Redesigning a minibinder against a Buttiauxella phage protein

The target is a phage protein from Buttiauxella, or possibly one domain of it: MFSQIFTLNKISPDVAETIADENVFSYFVFNNDKTVTVKFPGGIIHDTYPCHHCALEEVTRIWFLIREAEIKTQCRYSFAAYSIEQAS

The starting design is an 89-residue minibinder: NLLKEARKLIKEYKEIFKELGVTLTVEEDAEDEEDEDEPSLTFTLEFPSDISEDLKMMIMLMGFMLMFRLLRIIQTVRREMRFRSKKEN

Co-folded model of the target and the binder:
Amino acid sequence: MFSQIFTLNKISPDVAETIADENVFSYFVFNNDKTVTVKFPGGIIHDTYPCHHCALEEVTRIWFLIREAEIKTQCRYSFAAYSIEQAS
Amino acid sequence: NLLKEARKLIKEYKEIFKELGVTLTVEEDAEDEEDEDEPSLTFTLEFPSDISEDLKMMIMLMGFMLMFRLLRIIQTVRREMRFRSKKEN
């Protein structure tokens, strides 16, 4: 048995953040045209999605990829660090 | 009442997750919602060690979707309360 803790926090009317294990993992920006932009810490703009369901699917997938890498390496990764590691 | 609907929805998801061996815990700030700050919801998922990665991903996605639905409900309630207070003044 293992546990994961997630916090969904609205930091403004148009912006929500996700916190995974005490660290901000991602941001969701709710645009006027109903699209949702996903951002990561460090000013990274990842992409814009047609709705929040699509954005959630992508963020969830990325979280699992990074979590898998953390387990294998026993190191913590930000999205930026993970992305650099995959490019090499 | 919208808050009662939110609690019922949490209970339903807890039962669904329990059948899959997953414990869902949701922490709400609804009890002290006099603050005009934006809402915050925390959820904890406890997975059995033999759960498949595909099922973990699905459950996590369901958990996030639940949180977004709850967040919308809480914001609606806060907006209604703020509107009534402003109108009475």

All structures and effects described here come from computation, not from experiment.

1. What does D37N/P39F do? The binder's loop residue Asp37 has no steady contact, while Pro39, in its pairing strand, makes a backbone hydrogen bond with target Lys10. The pair is predicted to be neutral, so the start remains the working design. Asn37 reaches target Pro13 and Phe39 adds packing on Lys10, but binder Glu38 loses its contacts, which may cancel the gain.

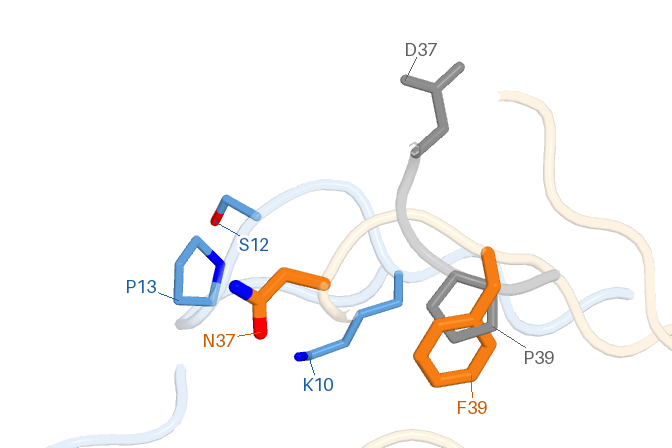
D37N/P39F beside target Lys10, Ser12 and Pro13, with old side chains in gray, new ones in orange and target residues in blue. In every panel, a dashed line is a polar contact in that particular model; a bond that most other predictions lack is treated as absent in the text.

2. How does the strand respond to L41F/F43Y? Binder Leu41 and Phe43 make backbone hydrogen bonds with target Leu8 and Phe6, and Phe43 also packs on Phe6. Computed binding goes down, and the variant cannot be placed reliably on the target. The larger side chains may crowd the strand pairing.

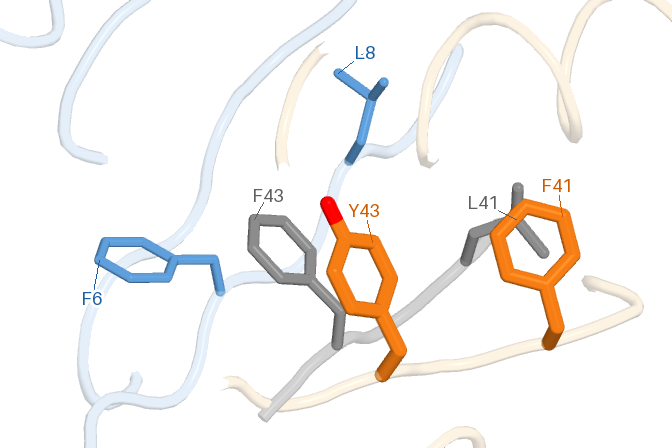
L41F/F43Y laid onto the earlier design's pose, with target Phe6 and Leu8.

3. What about E38D/F68M? Binder Glu38 touches target Lys10, Ser12 and Pro13, and the helix residue Phe68 sits among target Leu8, Phe28, Phe30, His52 and Leu56. The pair is predicted to be deleterious, again with no dependable pose. A flexible methionine may fill that largely hydrophobic pocket less well than a ring, though the shorter Asp38 could also contribute.

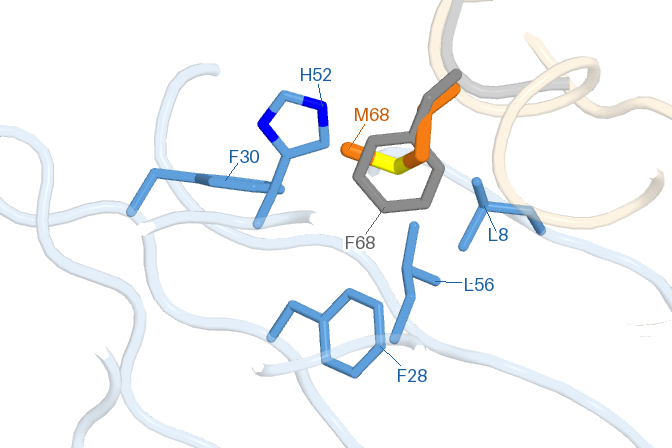
F68M with target Leu8, Phe28, Phe30, His52 and Leu56.

4. What happens with E38R/P39F? Binder Glu38 lies against the target's Lys10, Ser12 and Pro13, and Pro39 pairs with the Lys10 backbone. Computed binding goes up, and this becomes the working design. Arg38 packs on target Ile11, Phe39 packs on Lys10 while keeping the hydrogen bond, and binder Asp37 reaches Pro13. Since P39F was part of a neutral pair in round 1, the gain may depend on the arginine or on the combination.

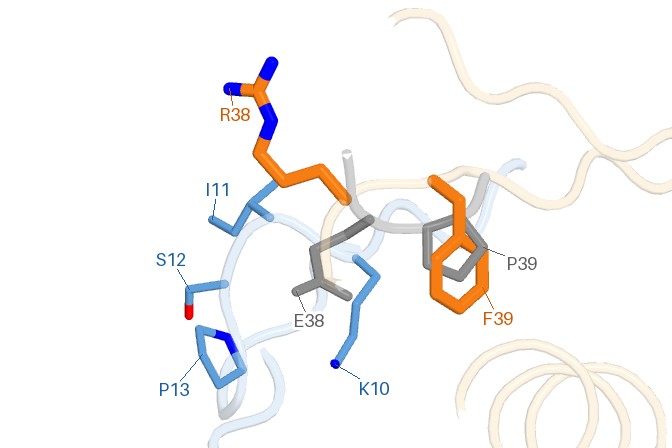
E38R/P39F with target Lys10, Ile11, Ser12 and Pro13.

5. How does the helix take M57R/M65Q? Binder Met57 rests on target Phe64, and Met65 on target His53. Computed binding holds steady, and neither replacement is kept. Arg57 stays on Phe64 and adds a salt bridge to target Glu68, while Gln65 only grazes target Leu56. The new charge pair may be worth little, or may be offset by lost packing.

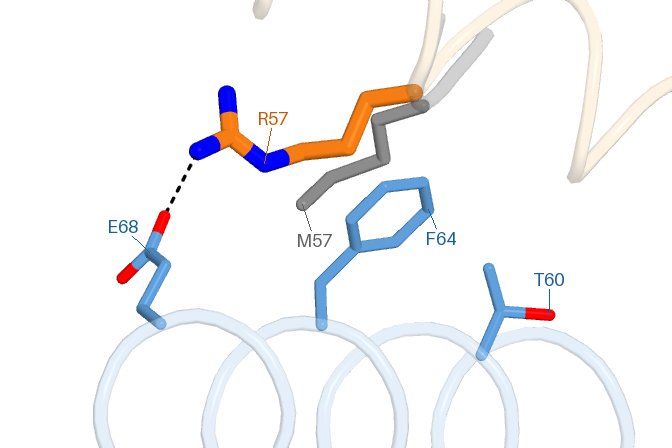
M57R with target Thr60, Phe64 and Glu68.

6. What follows from S49D/K56M? The binder's loop residue Ser49 brushes target Met1 and Phe2, and its helix residue Lys56 packs on Phe2. The change is predicted to be beneficial and is carried forward. Asp49 packs on Met1 and hydrogen-bonds to its backbone, while Met56 spreads across target Phe2, Gln4, Trp63 and Phe64. An uncharged chain probably suits this aromatic patch better than lysine, though either replacement could supply the gain.

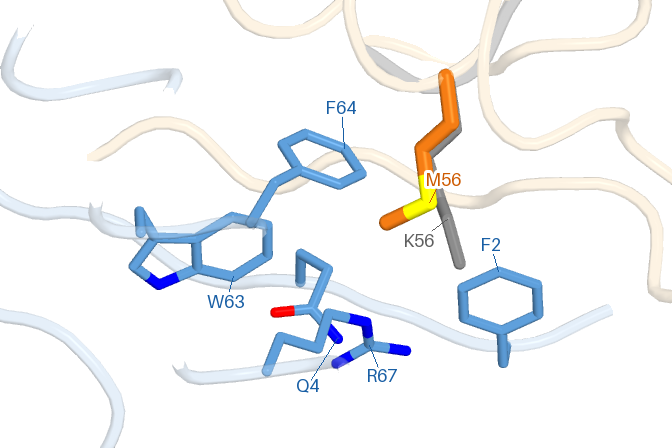
K56M with target Phe2, Gln4, Trp63, Phe64 and Arg67.

7. Where does F43L/M60I/M65Q lead? Binder Phe43 pairs with the backbone of target Phe6, Met60 packs on Phe6 and Trp63, and Met65 touches target His53. Computed binding goes up, and all three join the working design. Leu43 keeps the backbone bond, Ile60 adds target Phe64 to its contacts, and Gln65 sits just within reach of target Leu56. Compact, branched side chains may fit better around Phe6, but the three effects cannot be separated.

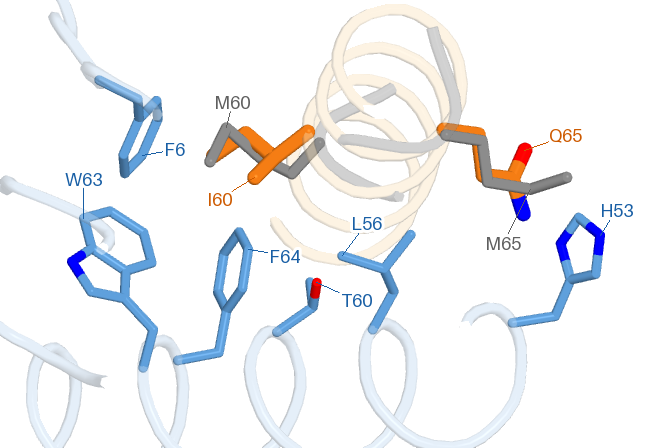
M60I/M65Q with target Phe6, His53, Leu56, Thr60, Trp63 and Phe64.

8. What is the effect of F39Y/L71A? Binder Phe39 holds target Lys10 through backbone and side chain, and Leu71 packs on target Leu8, Lys10 and Phe30. This pair is predicted to be deleterious and is dropped. Tyr39 does what phenylalanine did, but Ala71 makes only a glancing contact with Leu8. The likelier cost is the hydrophobic space that alanine leaves empty.

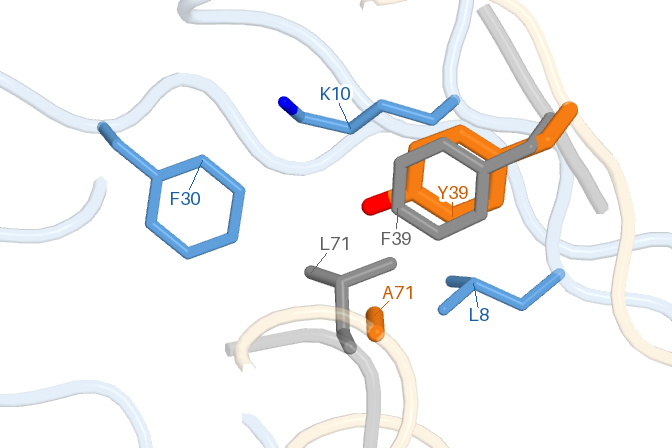
F39Y/L71A with target Leu8, Lys10 and Phe30.

9. How does D37L/L71V compare? Binder Asp37 touches target Pro13, and Leu71 spans target Leu8, Lys10 and Phe30. Computed binding goes down. Leu37 still touches Pro13, but Val71 keeps only Lys10, and binder Gln75 loses its hydrogen bond to that lysine. Together with round 8, this suggests that position 71 needs reach.

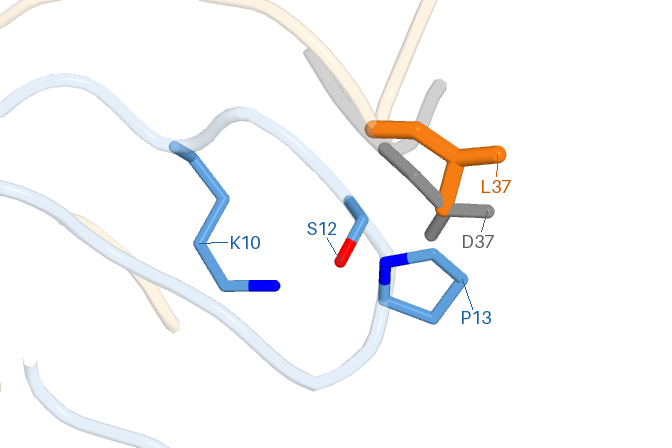
D37L with target Lys10, Ser12 and Pro13.

10. What comes of M67F/F68L? Binder Met67 packs on target Leu8, and Phe68 fills the pocket formed by target Leu8, Phe28, Phe30, His52 and Leu56. The replacements are predicted to be deleterious. Phe67 extends to target Phe6 and Thr7, but Leu68 loses Leu8 and Phe28. A ring next door apparently does not make up for a less completely filled pocket.

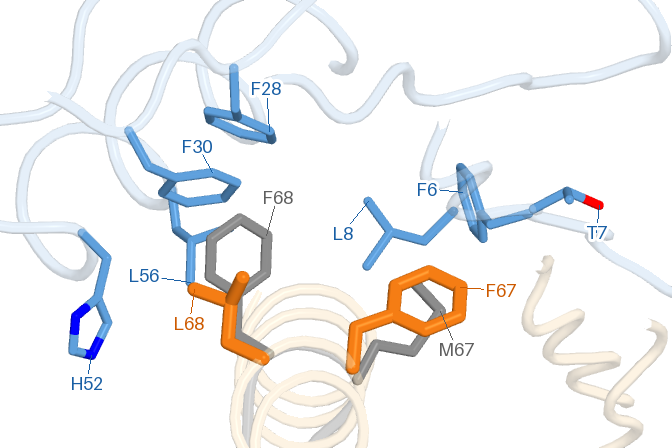
M67F/F68L with target Phe6, Thr7, Leu8, Phe28, Phe30, His52 and Leu56.

11. And M67Q/L71M? Binder Met67 and Leu71 both touch target Leu8, with Leu71 also on Lys10 and Phe30. Computed binding goes up, giving a new working design. Gln67 stays on Leu8 and hydrogen-bonds to the backbone of target Phe6, while Met71 retains leucine's partners. The amide may satisfy an exposed backbone group, and the flexible methionine may fit more closely, but neither is tested alone.

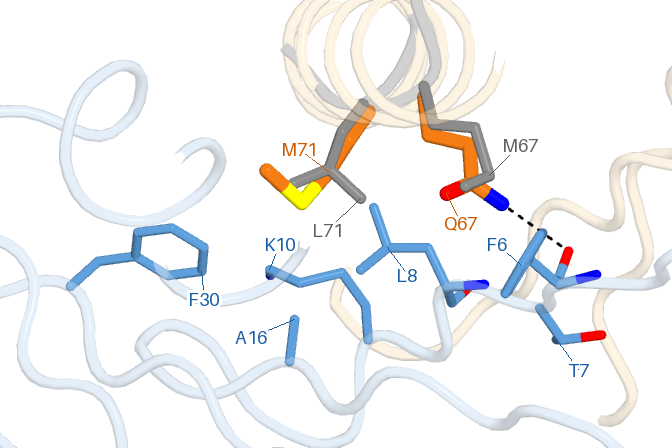
M67Q/L71M with target Phe6, Thr7, Leu8, Lys10, Ala16 and Phe30.

12. What does D37N/M57R bring? Binder Asp37 rests on target Pro13, and Met57 on target Phe64. Computed binding goes down, so the working design stays. Asn37 adds target Ser12, and Arg57 remains on Phe64 without the salt bridge seen in round 5. An unpaired charge beside a hydrophobic ring may be the cost.

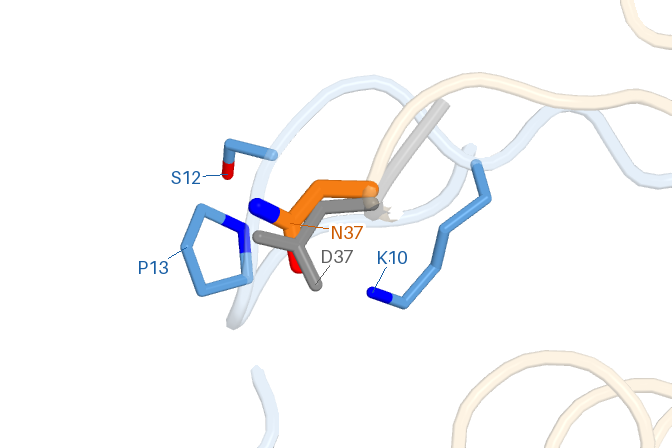
D37N with target Lys10, Ser12 and Pro13.

13. How does T44I/E53Y fare? The binder's strand residue Thr44 packs on target Ile5, and its helix residue Glu53 lies near the like charge of target Glu68. The pair is predicted to be deleterious. Ile44 keeps Ile5, Tyr53 hardly reaches Glu68, and binder Met56 loses a contact with target Arg67. Removing a repulsion would be expected to help, so the tyrosine's bulk may be disturbing its neighbors.

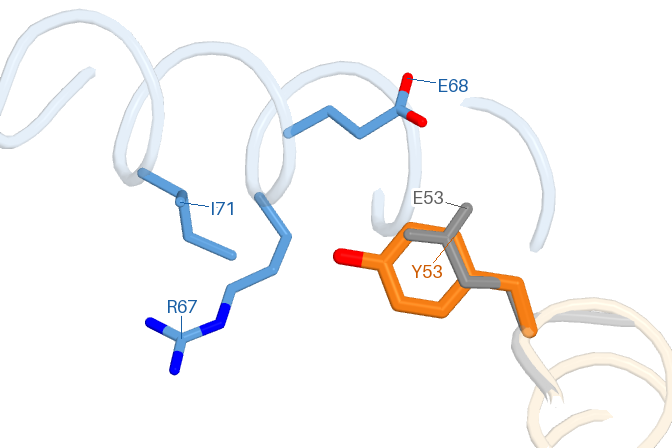
E53Y with target Arg67, Glu68 and Ile71.

14. What if the pairing is D37N/T44I? Binder Asp37 and Thr44 touch target Pro13 and Ile5, respectively. This is predicted to be neutral and is not adopted. Asn37 again adds target Ser12, and Ile44 stays on Ile5. Their tolerance here points to M57R and E53Y as the likelier liabilities in rounds 12 and 13.

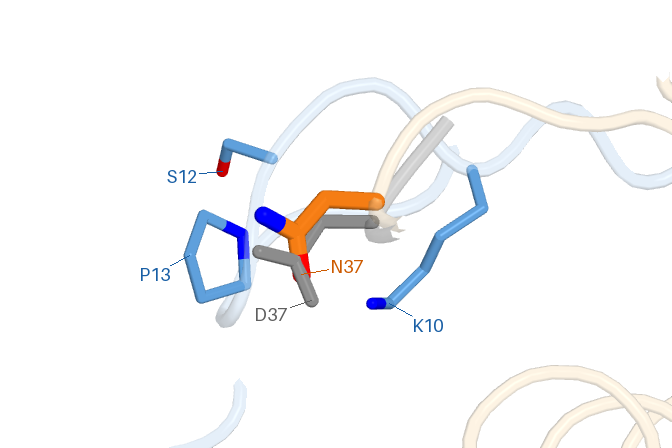
D37N beside target Lys10, Ser12 and Pro13.

15. What changes with P48I/M57I? The binder's loop residue Pro48 packs on target Met1, and Met57 on target Phe64. Computed binding goes down. Ile57 keeps its contact, but Ile48 only skims Met1, binder Asp49 loses its hold on Met1, and binder Ile51 leaves target Phe2. Proline's rigidity may be what shapes this loop around the start of the target chain.

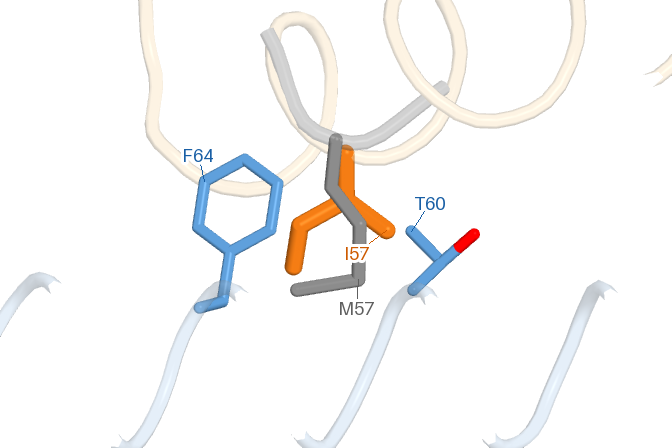
M57I with target Thr60 and Phe64.

16. What does E46F/M56V do? Binder Glu46 lightly touches target Met1, Phe2 and Ser3, while Met56 reaches target Phe2, Gln4, Trp63, Phe64 and Arg67. The change is predicted to be strongly deleterious. Phe46 packs on Met1 and Ser3, but Val56 retains only Phe64. Valine is probably too short to bridge the target's strand and helix.

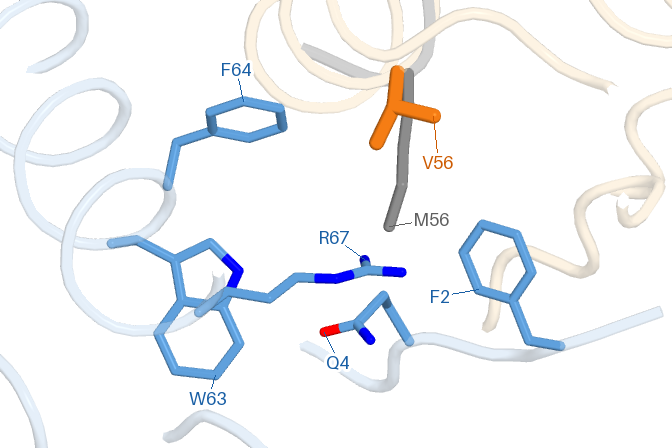
M56V with target Phe2, Gln4, Trp63, Phe64 and Arg67.

17. How does the interface respond to F64K/R72Y? The binder's own Phe64 packs on target Phe6, Leu56 and Thr60, and its Arg72 grazes target His52. Computed binding goes down. Tyr72 now packs on His52, while Lys64 keeps Phe6 and Leu56 but loses Thr60. Putting a charge among hydrophobic residues likely costs more than the tyrosine returns.

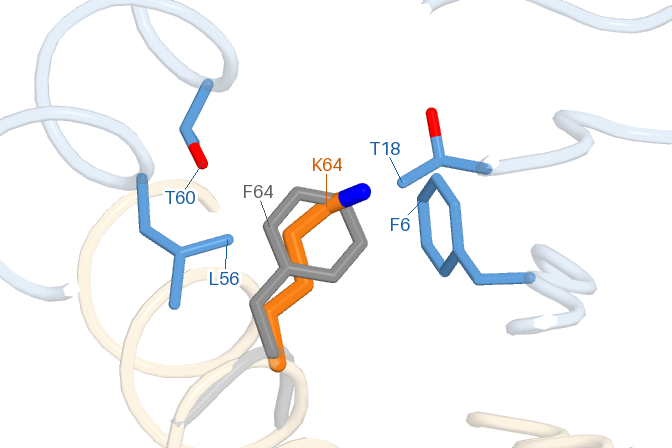
F64K with target Phe6, Thr18, Leu56 and Thr60.

18. What about D37G/I60L? Binder Asp37 touches target Pro13, and Ile60 sits against target Phe6, Trp63 and Phe64. Computed binding goes down sharply. Gly37 makes a backbone hydrogen bond with target Ser12, Leu60 keeps isoleucine's partners, and binder Gln75 loses its bond to target Lys10. These contacts do not explain so large a drop, though a looser loop or leucine's different branching could contribute.

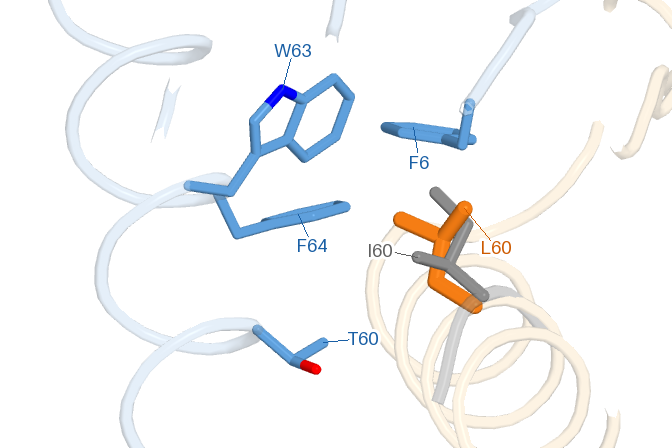
I60L with target Phe6, Thr60, Trp63 and Phe64.

19. What happens with R38V/M57R? Binder Arg38 packs on target Ile11, and Met57 on target Phe64. The pair is predicted to be deleterious and is set aside. Both new residues keep those partners, so the contacts offer little explanation. As in round 12, Arg57 has no salt bridge, and the smaller Val38 may also matter.

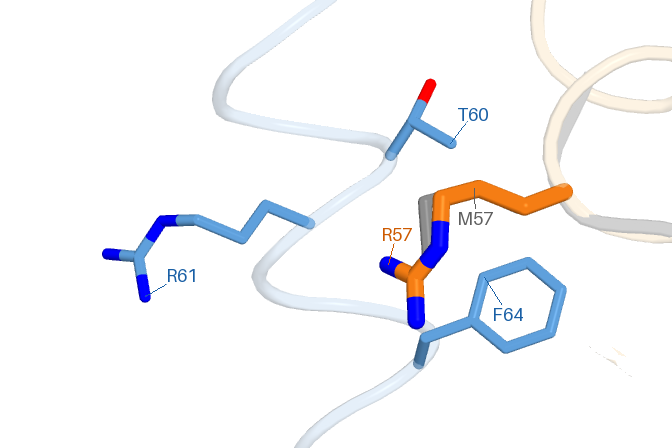
M57R with target Thr60, Arg61 and Phe64.

The best design overall is the one from round 11, carrying E38R/P39F/F43L/S49D/K56M/M60I/M65Q/M67Q/L71M. Its modelled interface is confident, and its computed binding is far above that of the start.

Its sequence is: NLLKEARKLIKEYKEIFKELGVTLTVEEDAEDEEDEDRFSLTLTLEFPDDISEDLMMMIILMGFQLQFRLMRIIQTVRREMRFRSKKEN

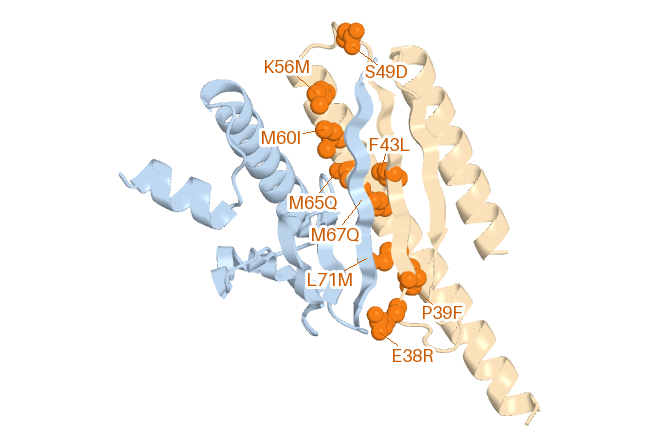
The whole final complex, with the target in pale blue, the binder in pale orange and the side chains that differ from the start as orange spheres.

The predictions favor a binder that pairs a strand with the target's first strand and lays a helix over the hydrophobic surface beside it. Binder positions 39, 41, 43, 45 and 47 supply backbone hydrogen bonds to target Lys10, Leu8, Phe6, Gln4 and Phe2. The favored design has leucines at 41 and 43, Arg38 and Phe39 at one end of the strand, and Pro48 and Asp49 holding target Met1 at the other.

Along the binder's helix, the predictions favor a long, uncharged side chain at 56, methionine at 57, isoleucine at 60, phenylalanines at 64 and 68, and a hydrophobic residue at 71 long enough to reach target Leu8 and Phe30. Polar groups fit where they have a partner, as Gln67 does with the Phe6 backbone and Gln75 with Lys10.

Since replacements were always combined, individual preferences remain inferences. The patterns to avoid in these predictions are short side chains at binder positions 56 and 71, loss of the ring at 68, charge at 64 or unpaired charge at 57, added bulk at 41 and 43, and loss of Pro48. Even the seemingly mild pairing of Gly37 with Leu60 carries a large computed cost.